The target is a plasmid stabilization system protein from Alphaproteobacteria.

Target sequence: MTPKAVIFTPEALQDISDIYDWISSQGGAAIAASYLTRLESYCLCFDLLPERGSLRHDLRKGLRVTSFERRITLTSVVTQTEVIFVRLFRRGRDWEALVRTETD

Starting nanobody, numbered sequentially along the chain: EVQLVESGGGVVQPGGSLRLSCVASRIPYGLYFMAWYRQTPGNQRDWLATIGLFGGTAYADSVKGRFTVSRDNAKNTVYLQMNSLRPEDTALYYCRDLTSGYWGQGTLVTVSS

Computed backbone of the complex, before any changes:
């Protein structure tokens, strides 16, 4: 099985930065850095298991929604060669509403 | 626009080592996820490794255990340490900023048998 390339949109990268800031405000920089290292490695493991989570075509064609440690909602789309992380949302955000307002 | 410059390529004997560098400039946001790829003539670019801002990494099976990606955020530089090189590692090596999708110019690695 050939691994897919894991790609992040600019919006997903901003989401990750915002998650770092939020965790840092809750538990400090060391906890945030450790959590982000694990989150990054988790996202990167989609290279071999790209079709995780639930399909939510109702929100966007081909969109998959997955949870990391029940604290981060991950949204992605899968092509033949890539897994593209579209957005990441921390617990407590109304991520469905946000996805709908980004059109389609 | 992000500008990426790879360096460190060269000719090395089988079993040898090289360290490639990718220096980024014109980055209003900093380097987040950066990746290394390689390309042989007539083929698509093959993904090798990715590193996140906080040090999360992933590697293609063909290089796992032999290649190590790392970064120095103060220098906006990403590295690929290549050990136990084989003739099949001969290729043009590229870094890529996964946010913008931009590629560097590539640096040639030749492993002569």
């Amino acid at each position: 099985m050939t691994p897919k390339a894991v790609i992040f949109t600019p919006e997903a990268l901003q989401d990750i930065s915002d998650i770092y800031d939020w965790i840092s405000s809750q538990g400090g920089a060391a906890i945030a850095a450790s959590y982000l290292t694990r989150l990054e490695s988790y996202c990167l493991c989609f290279d071999l298991l790209p079709e995780r989570g639930s399909l939510r075509h109702d929100l966007r064609k081909g969109l998959r929604v997955t949870s990391f440690e029940r604290r981060i909602t991950l949204t992605s789309v899968v092509t033949q060669t890539e897994v593209i992380f579209v957005r990441l949302f921390r617990r407590g955000r109304d991520w469905e509403a946000l996805v709908r307002t980004e059109t389609d | 626009e992000v500008q990426l410059v790879e360096s460190g390529g060269g000719v090395v004997q089988p079993g040898g080592s090289l360290r490639l560098s990718c220096v980024a400039s014109r980055i209003p946001y900093g380097l987040y996820f950066m990746a290394w790829y390689r390309q042989t003539p007539g083929n698509q670019r093959d993904w090798l490794a990715t590193i996140g801002l906080f040090g999360g990494t992933a590697y293609a099976d063909s290089v796992k255990g032999r290649f190590t990606v790392s970064r120095d955020n103060a220098k906006n530089t990403v590295y690929l340490q290549m050990n136990s090189l084989r003739p099949e590692d001969t290729a043009l090596y590229y870094c890529r900023d996964l946010t913008s999708g931009y590629w560097g110019q590539g640096t040639l690695v030749t492993v002569s048998s």

All structures and binding effects here are computed, and none is measured.

## Design 1: position 54

With Phe54→Arg, the predicted affinity for the target falls. In CDR2 of the starting binder, Phe54 lies against target Tyr20, Leu36 and Glu40, while its backbone hydrogen-bonds to Thr37 and Glu40. The arginine variant cannot be placed reliably. A flexible, charged chain is probably a poor substitute for a ring in this largely nonpolar patch.

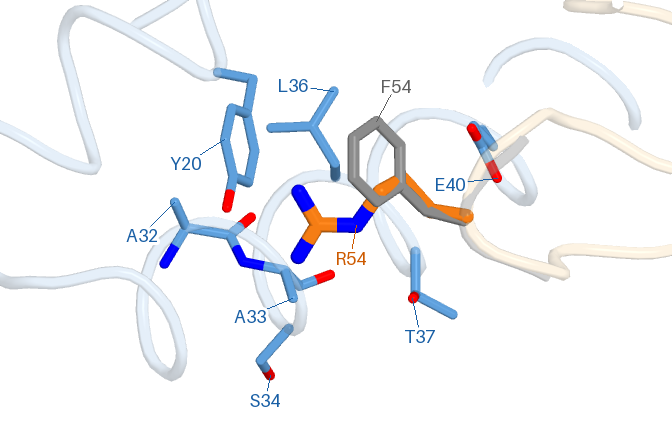
Phe54→Arg overlaid on the earlier pose near target Tyr20, Leu36 and Glu40, with the old side chain gray, the new one orange and target residues blue. Only one of the repeated predictions is pictured each time, with dashes for its possible hydrogen bonds; some don't hold up in repeat predictions, and the text doesn't count them.

## Design 2: positions 52 and 53

The predicted outcome of Gly52→Pro/Leu53→Ile is a loss of engagement. Binder Gly52 only grazes target Glu40, but the Leu53 backbone hydrogen-bonds to it. The variant has no dependable binding geometry. Proline and β-branched isoleucine both restrict the backbone, so either may distort the loop.

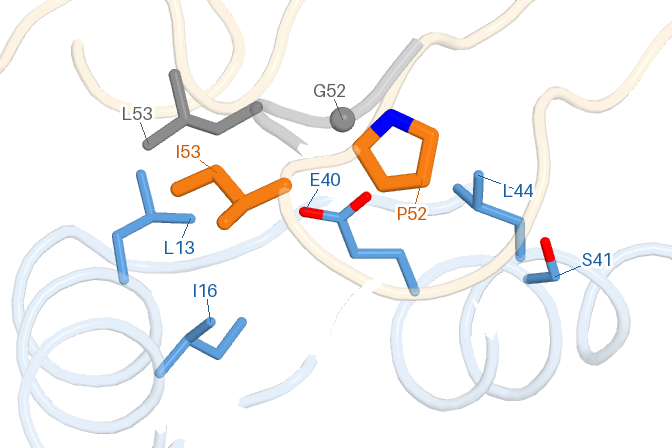
Gly52→Pro/Leu53→Ile overlaid on the earlier pose near target Glu40 and Leu44.

## Design 3: positions 32 and 99

According to the model, Tyr32→Thr/Thr99→Ile leaves binding essentially unaffected. Binder residue 32 still touches target Leu13, and Ile99 in CDR3 adds Phe8 to its contacts with Pro10 and Leu13. Binder Trp47 reaches target Asp47, but binder Phe33 leaves Leu44. Gains and losses may cancel, and the starting design remains the incumbent.

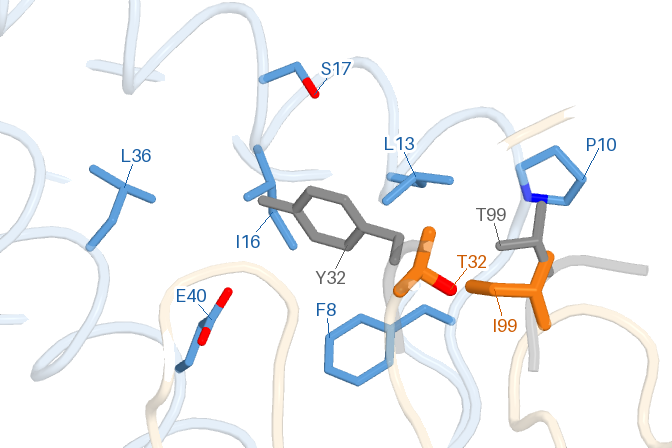
Tyr32→Thr/Thr99→Ile with target Phe8, Pro10 and Leu13.

## Design 4: positions 54 and 58

The modelled interaction benefits from Phe54→Tyr/Ala58→Asn, and this variant becomes the incumbent. Binder Tyr54 keeps the ring's contacts and adds target Ile16. Where Ala58 merely touches target Leu44, Asn58 also hydrogen-bonds to that residue's backbone and to Asp47. An amide suits such polar partners, although the pairing leaves each mutation's share unknown.

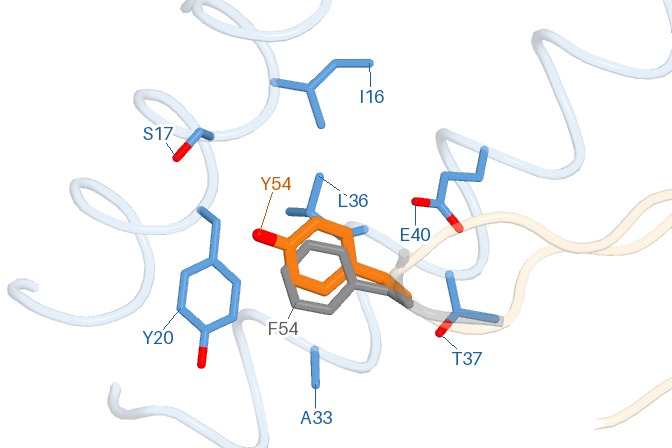
Phe54→Tyr with target Ile16, Tyr20, Leu36 and Glu40.

## Design 5: position 99

Thr99→Ser is computed to bind more tightly and is carried forward. The binder gives up a methyl group and keeps a hydroxyl. Both residues touch target Leu13, so the contacts do not explain the gain.

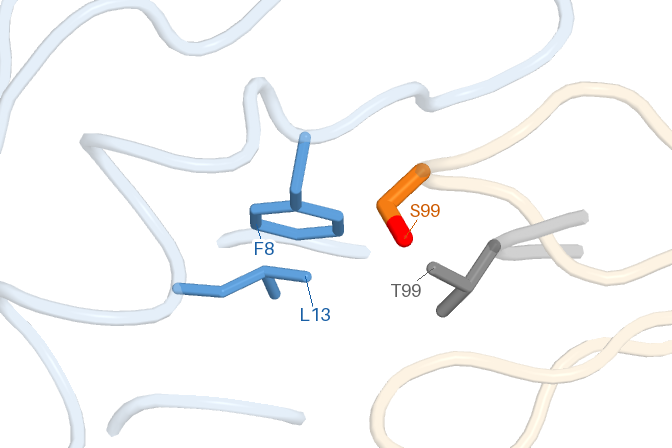
Thr99→Ser beside target Phe8 and Leu13.

## Design 6: position 53

With Leu53→Arg, predicted affinity rises, giving a new incumbent. The backbone bond to target Glu40 persists. Elsewhere, binder Tyr54 regains a contact with Ile16 that had lapsed, the Thr57 backbone bonds to target Ser41, and binder Ser99 leaves Leu13. Arginine forms no salt bridge here, so it may help indirectly by reseating CDR2.

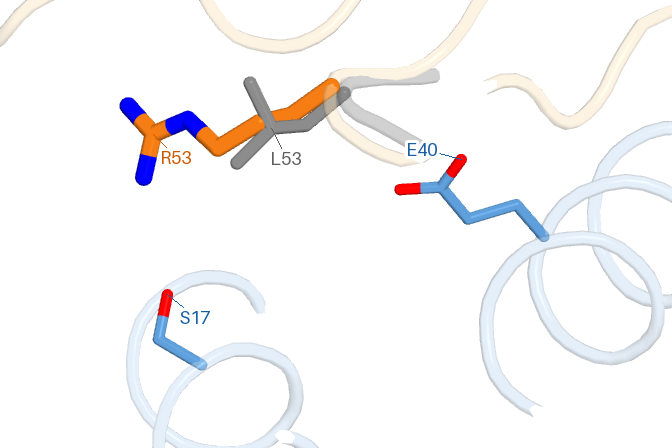
Leu53→Arg near target Ser17 and Glu40.

## Design 7: positions 28 and 53

For Pro28→Thr/Arg53→Leu, the predicted outcome is a large loss. Binder residue 53 keeps its backbone bond to target Glu40, but Tyr54 loses target Ile16, reversing a gain that came with arginine. Binder residue 28 in CDR1 makes no lasting contact in either form, though removing proline could loosen that loop and add to the cost.

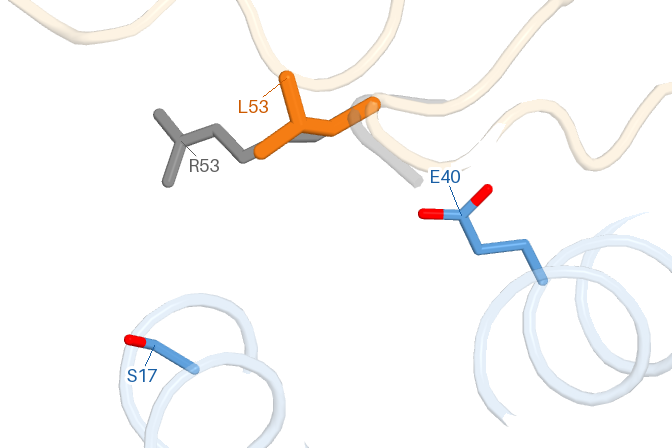
Arg53→Leu near target Ser17 and Glu40.

## Design 8: positions 52 and 56

According to the model, Gly52→Ser/Gly56→Ser sharply decreases binding. In the incumbent, Gly52 brushes target Glu40 and the Gly56 backbone bonds to it. The variant finds no convincing placement. Glycine permits close approach and unusual backbone angles, so even serine may be too much at one or both sites.

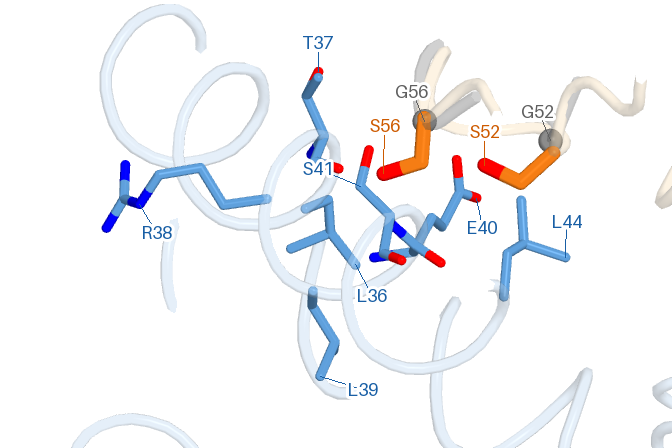
Gly52→Ser/Gly56→Ser overlaid on the earlier pose near target Glu40 and Ser41.

## Design 9: positions 54 and 55

The predicted interaction suffers badly with Tyr54→Lys/Gly55→Arg. Binder Tyr54 covers target Ile16, Tyr20 and Leu36, and both original residues bond to Glu40 through their backbones. The variant's position is uncertain. As in design 1, a positive charge near Glu40 seems not to make up for a missing ring, though Arg55 may also contribute.

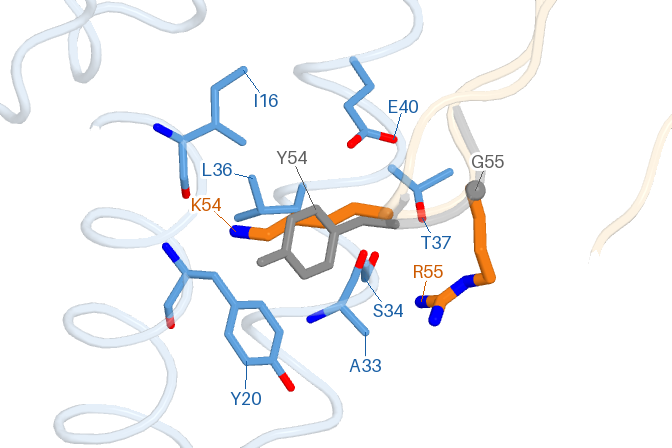
Tyr54→Lys/Gly55→Arg overlaid on the earlier pose near target Tyr20, Leu36 and Glu40.

## Design 10: positions 32, 33, 52 and 54

Much weaker binding is computed for Tyr32→Trp/Phe33→Gln/Gly52→Ile/Tyr54→Trp. The incumbent's three rings cover a nonpolar stretch of the target, with Phe33 touching Phe8, Leu13, Glu40 and Leu44. No trustworthy complex emerges for the variant. Added bulk or the polar residue at 33 could be responsible, and the causes cannot be separated.

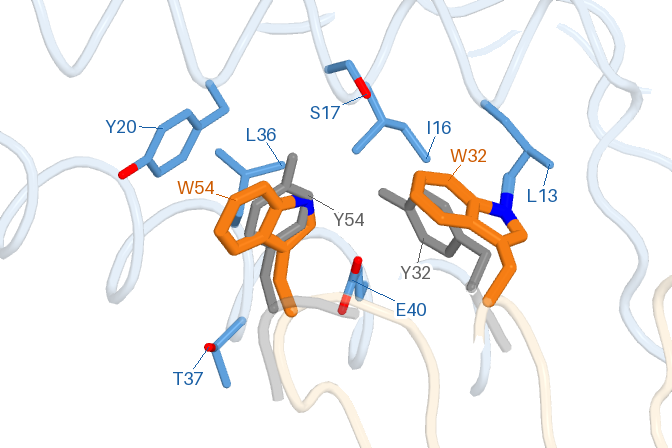
Tyr32→Trp and Tyr54→Trp with target Leu13, Ile16, Tyr20 and Leu36.

## Design 11: positions 52, 53, 55 and 57

With Gly52→Asp/Arg53→Tyr/Gly55→Phe/Thr57→Asp, predicted affinity falls steeply. The incumbent's backbone bonds to target Glu40 at positions 53 and 55, and to Ser41 at 57. The variant cannot be docked with any certainty. New acids near Glu40 may be repelled, and the rings may crowd the loop.

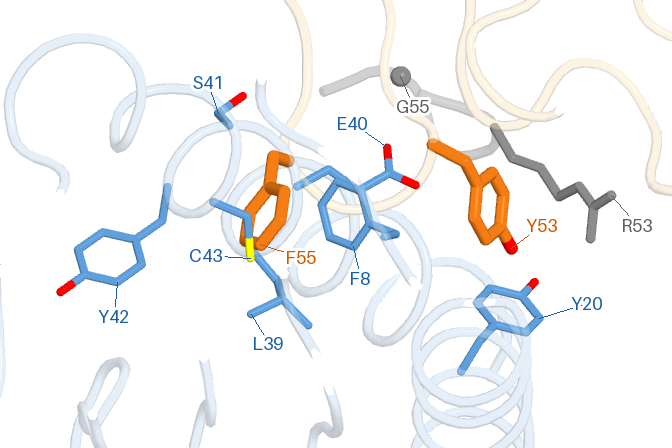
Arg53→Tyr and Gly55→Phe overlaid on the earlier pose near target Glu40 and Ser41.

## Design 12: position 58

The outcome of Asn58→Phe is a large predicted loss of engagement. The binder's new ring touches target Leu44, Cys45, Asp47 and Leu48, but cannot make asparagine's hydrogen bonds to Asp47 and the Leu44 backbone. This single mutation suggests that polar pairing matters more here than broad contact.

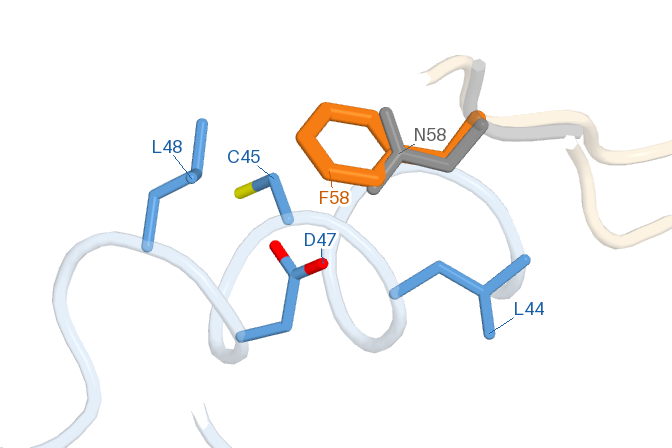
Asn58→Phe with target Leu44, Cys45, Asp47 and Leu48.

## Design 13: position 57

According to the model, Thr57→Leu leaves binding about the same, and the incumbent stays. Either binder residue bonds to target Ser41 through its backbone, which probably explains the tolerance.

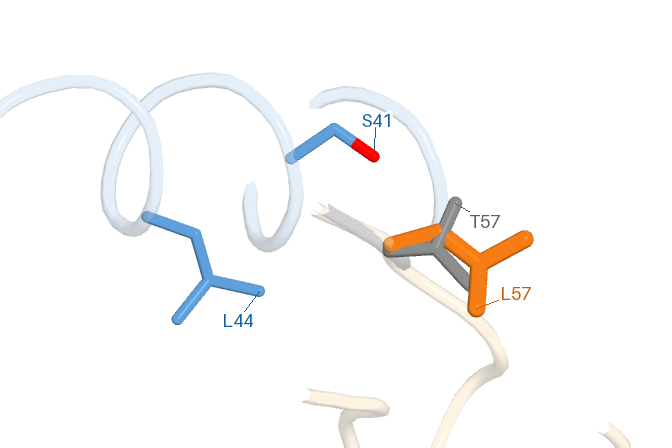
Thr57→Leu near target Ser41 and Leu44.

## Design 14: positions 32 and 55

The modelled interaction benefits from Tyr32→His/Gly55→His, which becomes the incumbent. Binder His32 preserves contact with target Leu13 and Ile16, and His55 keeps the backbone bond to Glu40, so glycine is not required there. Binder Arg53 gains a hydrogen bond to target Ser17. That may account for the improvement, but neither histidine can be credited alone.

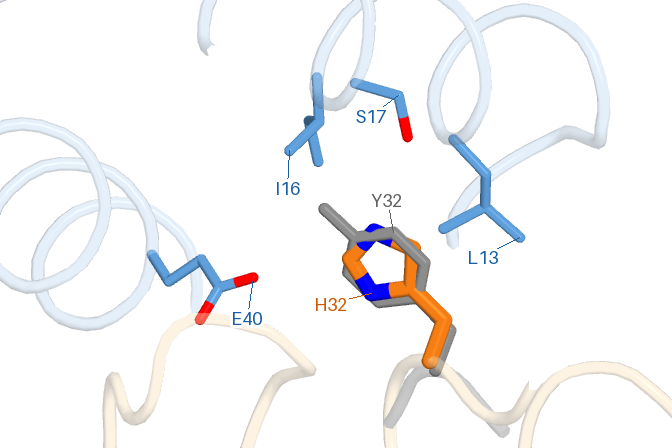
Tyr32→His with target Leu13, Ile16, Ser17 and Glu40.

## Design 15: positions 55 and 56

His55→Arg/Gly56→Ser is computed to bind far more weakly. Binder Ser56 hydrogen-bonds to target Glu40 and presses against Glu40 and Ser41, but the backbone bonds at 55 and 56 disappear, and Arg55 only skims Glu40. Binder Arg53, Tyr54 and Thr57 also lose target Ser17, Ile16 and Ser41, respectively. The pair appears to dislodge CDR2.

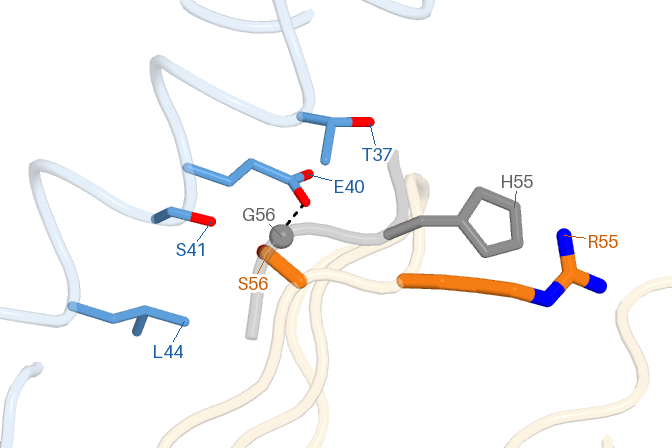
His55→Arg/Gly56→Ser with target Thr37, Glu40 and Ser41.

## Design 16: positions 29, 31, 34 and 50

With Tyr29→Phe/Leu31→Gly/Met34→Ile/Thr50→Ala, predicted affinity rises, and all four mutations are carried forward. Binder Tyr29 has no stable contact, whereas Phe29 rests on target Pro10, Leu13 and Gln14. Binder residues 31 and 34 still make no lasting contact, and Ala50 keeps target Leu44.

Elsewhere, binder His32 hydrogen-bonds to Glu40, Asn58 reaches Cys45, and Leu98 forms a backbone-to-backbone bond with target Phe8. Glycine at 31 may let CDR1 bring the more hydrophobic ring into place, but no mutation is tested alone.

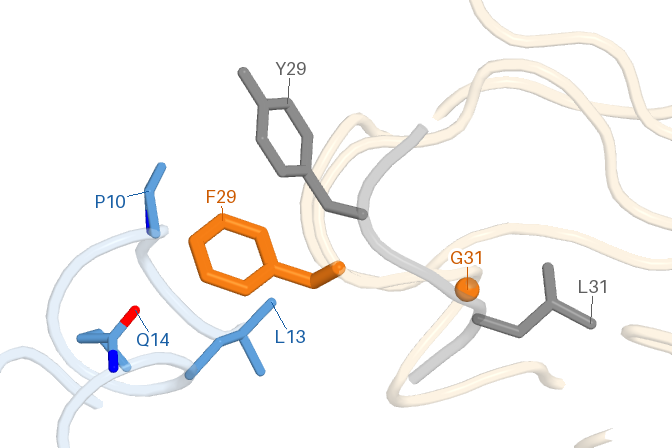
Tyr29→Phe and Leu31→Gly near target Pro10, Leu13 and Gln14.

## Design 17: position 99

For Ser99→Asp, the predicted outcome is a large loss. In this incumbent, Ser99 hydrogen-bonds to the backbone of target Phe8. Asp99 touches Leu13 instead, and binder Phe29 loses Pro10, Leu13 and Gln14. A carboxylate probably fits poorly beside this nonpolar surface, and its effect seems to spread to CDR1.

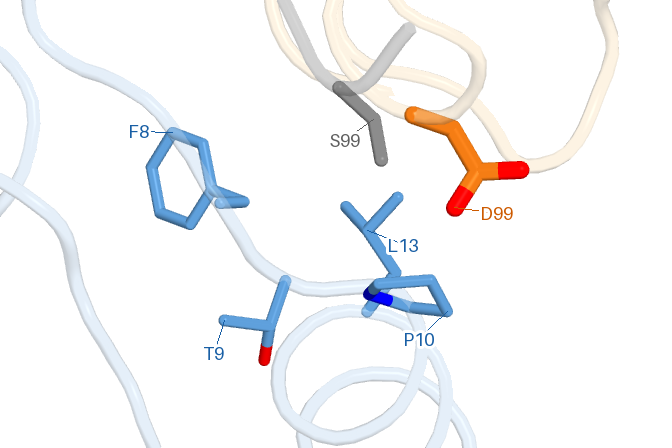
Ser99→Asp with target Phe8, Pro10 and Leu13.

## Design 18: positions 33 and 56

According to the model, Phe33→Asn/Gly56→Lys greatly decreases binding. Binder Phe33 spans target Phe8, Leu13, Ile16, Glu40 and Leu44, while the Gly56 backbone bonds to Glu40. The variant has no reliable placement. Losing the central ring or crowding the loop could each explain this.

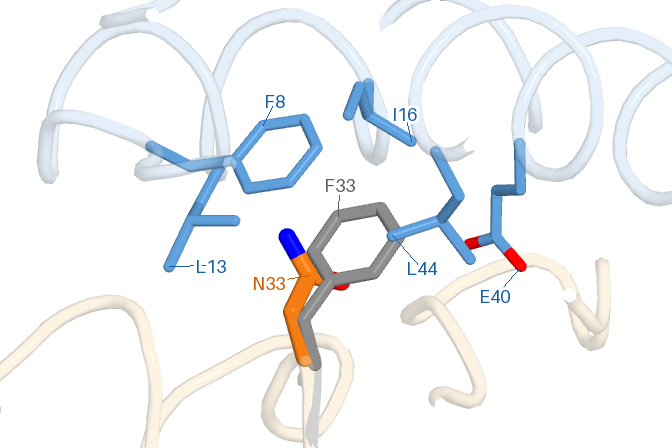
Phe33→Asn overlaid on the earlier pose among target Phe8, Leu13, Ile16, Glu40 and Leu44.

## Design 19: positions 32 and 54

The predicted interaction is largely unaffected by His32→Tyr/Tyr54→Phe, so the incumbent stays. Binder Tyr32 keeps target Leu13, Ile16 and the hydrogen bond to Glu40, against which it also leans. Binder Phe54 trades Ile16 for Ala33 and retains its other contacts. Similar rings seem to serve at both sites, which hints that Asn58 supplies much of the gain in design 4.

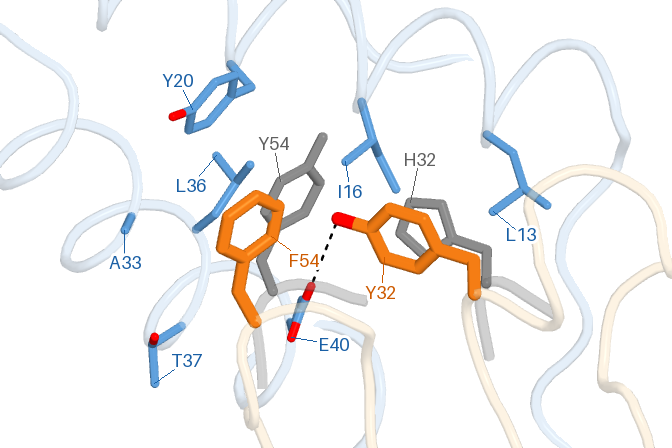
His32→Tyr/Tyr54→Phe with target Leu13, Ile16, Tyr20, Ala33 and Glu40.

## What the target wants

Design 16 is the best overall, with a confidently modelled interface and far stronger predicted binding than the start.

Final sequence: EVQLVESGGGVVQPGGSLRLSCVASRIPFGGHFIAWYRQTPGNQRDWLAAIGRYHGTNYADSVKGRFTVSRDNAKNTVYLQMNSLRPEDTALYYCRDLSSGYWGQGTLVTVSS

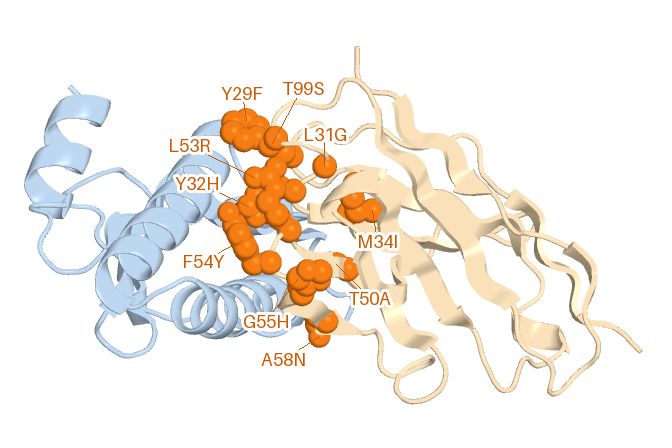
The final complex, with the target pale blue, the binder pale orange and side chains that differ from the start as orange spheres.

The predictions favor aromatic cover for the target's nonpolar face: binder Phe33 over Phe8, Leu13, Ile16 and Leu44, Tyr or Phe at 54 against Tyr20 and Leu36, and Phe29 over Pro10 and Leu13. His or Tyr at binder position 32 can both touch Leu13 and bond to Glu40.

They also favor a CDR2 whose backbone at 53 to 57 bonds to target Thr37, Glu40 and Ser41. Arg is preferred to Leu at 53, His is accommodated at 55, and 57 accepts Thr or Leu. Glycine is the safest choice at 52 and 56, though every replacement there comes with other mutations. At the edges, binder Asn58 pairs with target Asp47 and the Leu44 backbone, while a small, neutral Ser99 and the Leu98 backbone bond to Phe8.

The clearest choices to avoid, by prediction, are Arg at binder position 54, Phe at 58 and Asp at 99. Polar replacements for Phe33 and Arg at 55 also fare badly, though they are seen only in combinations.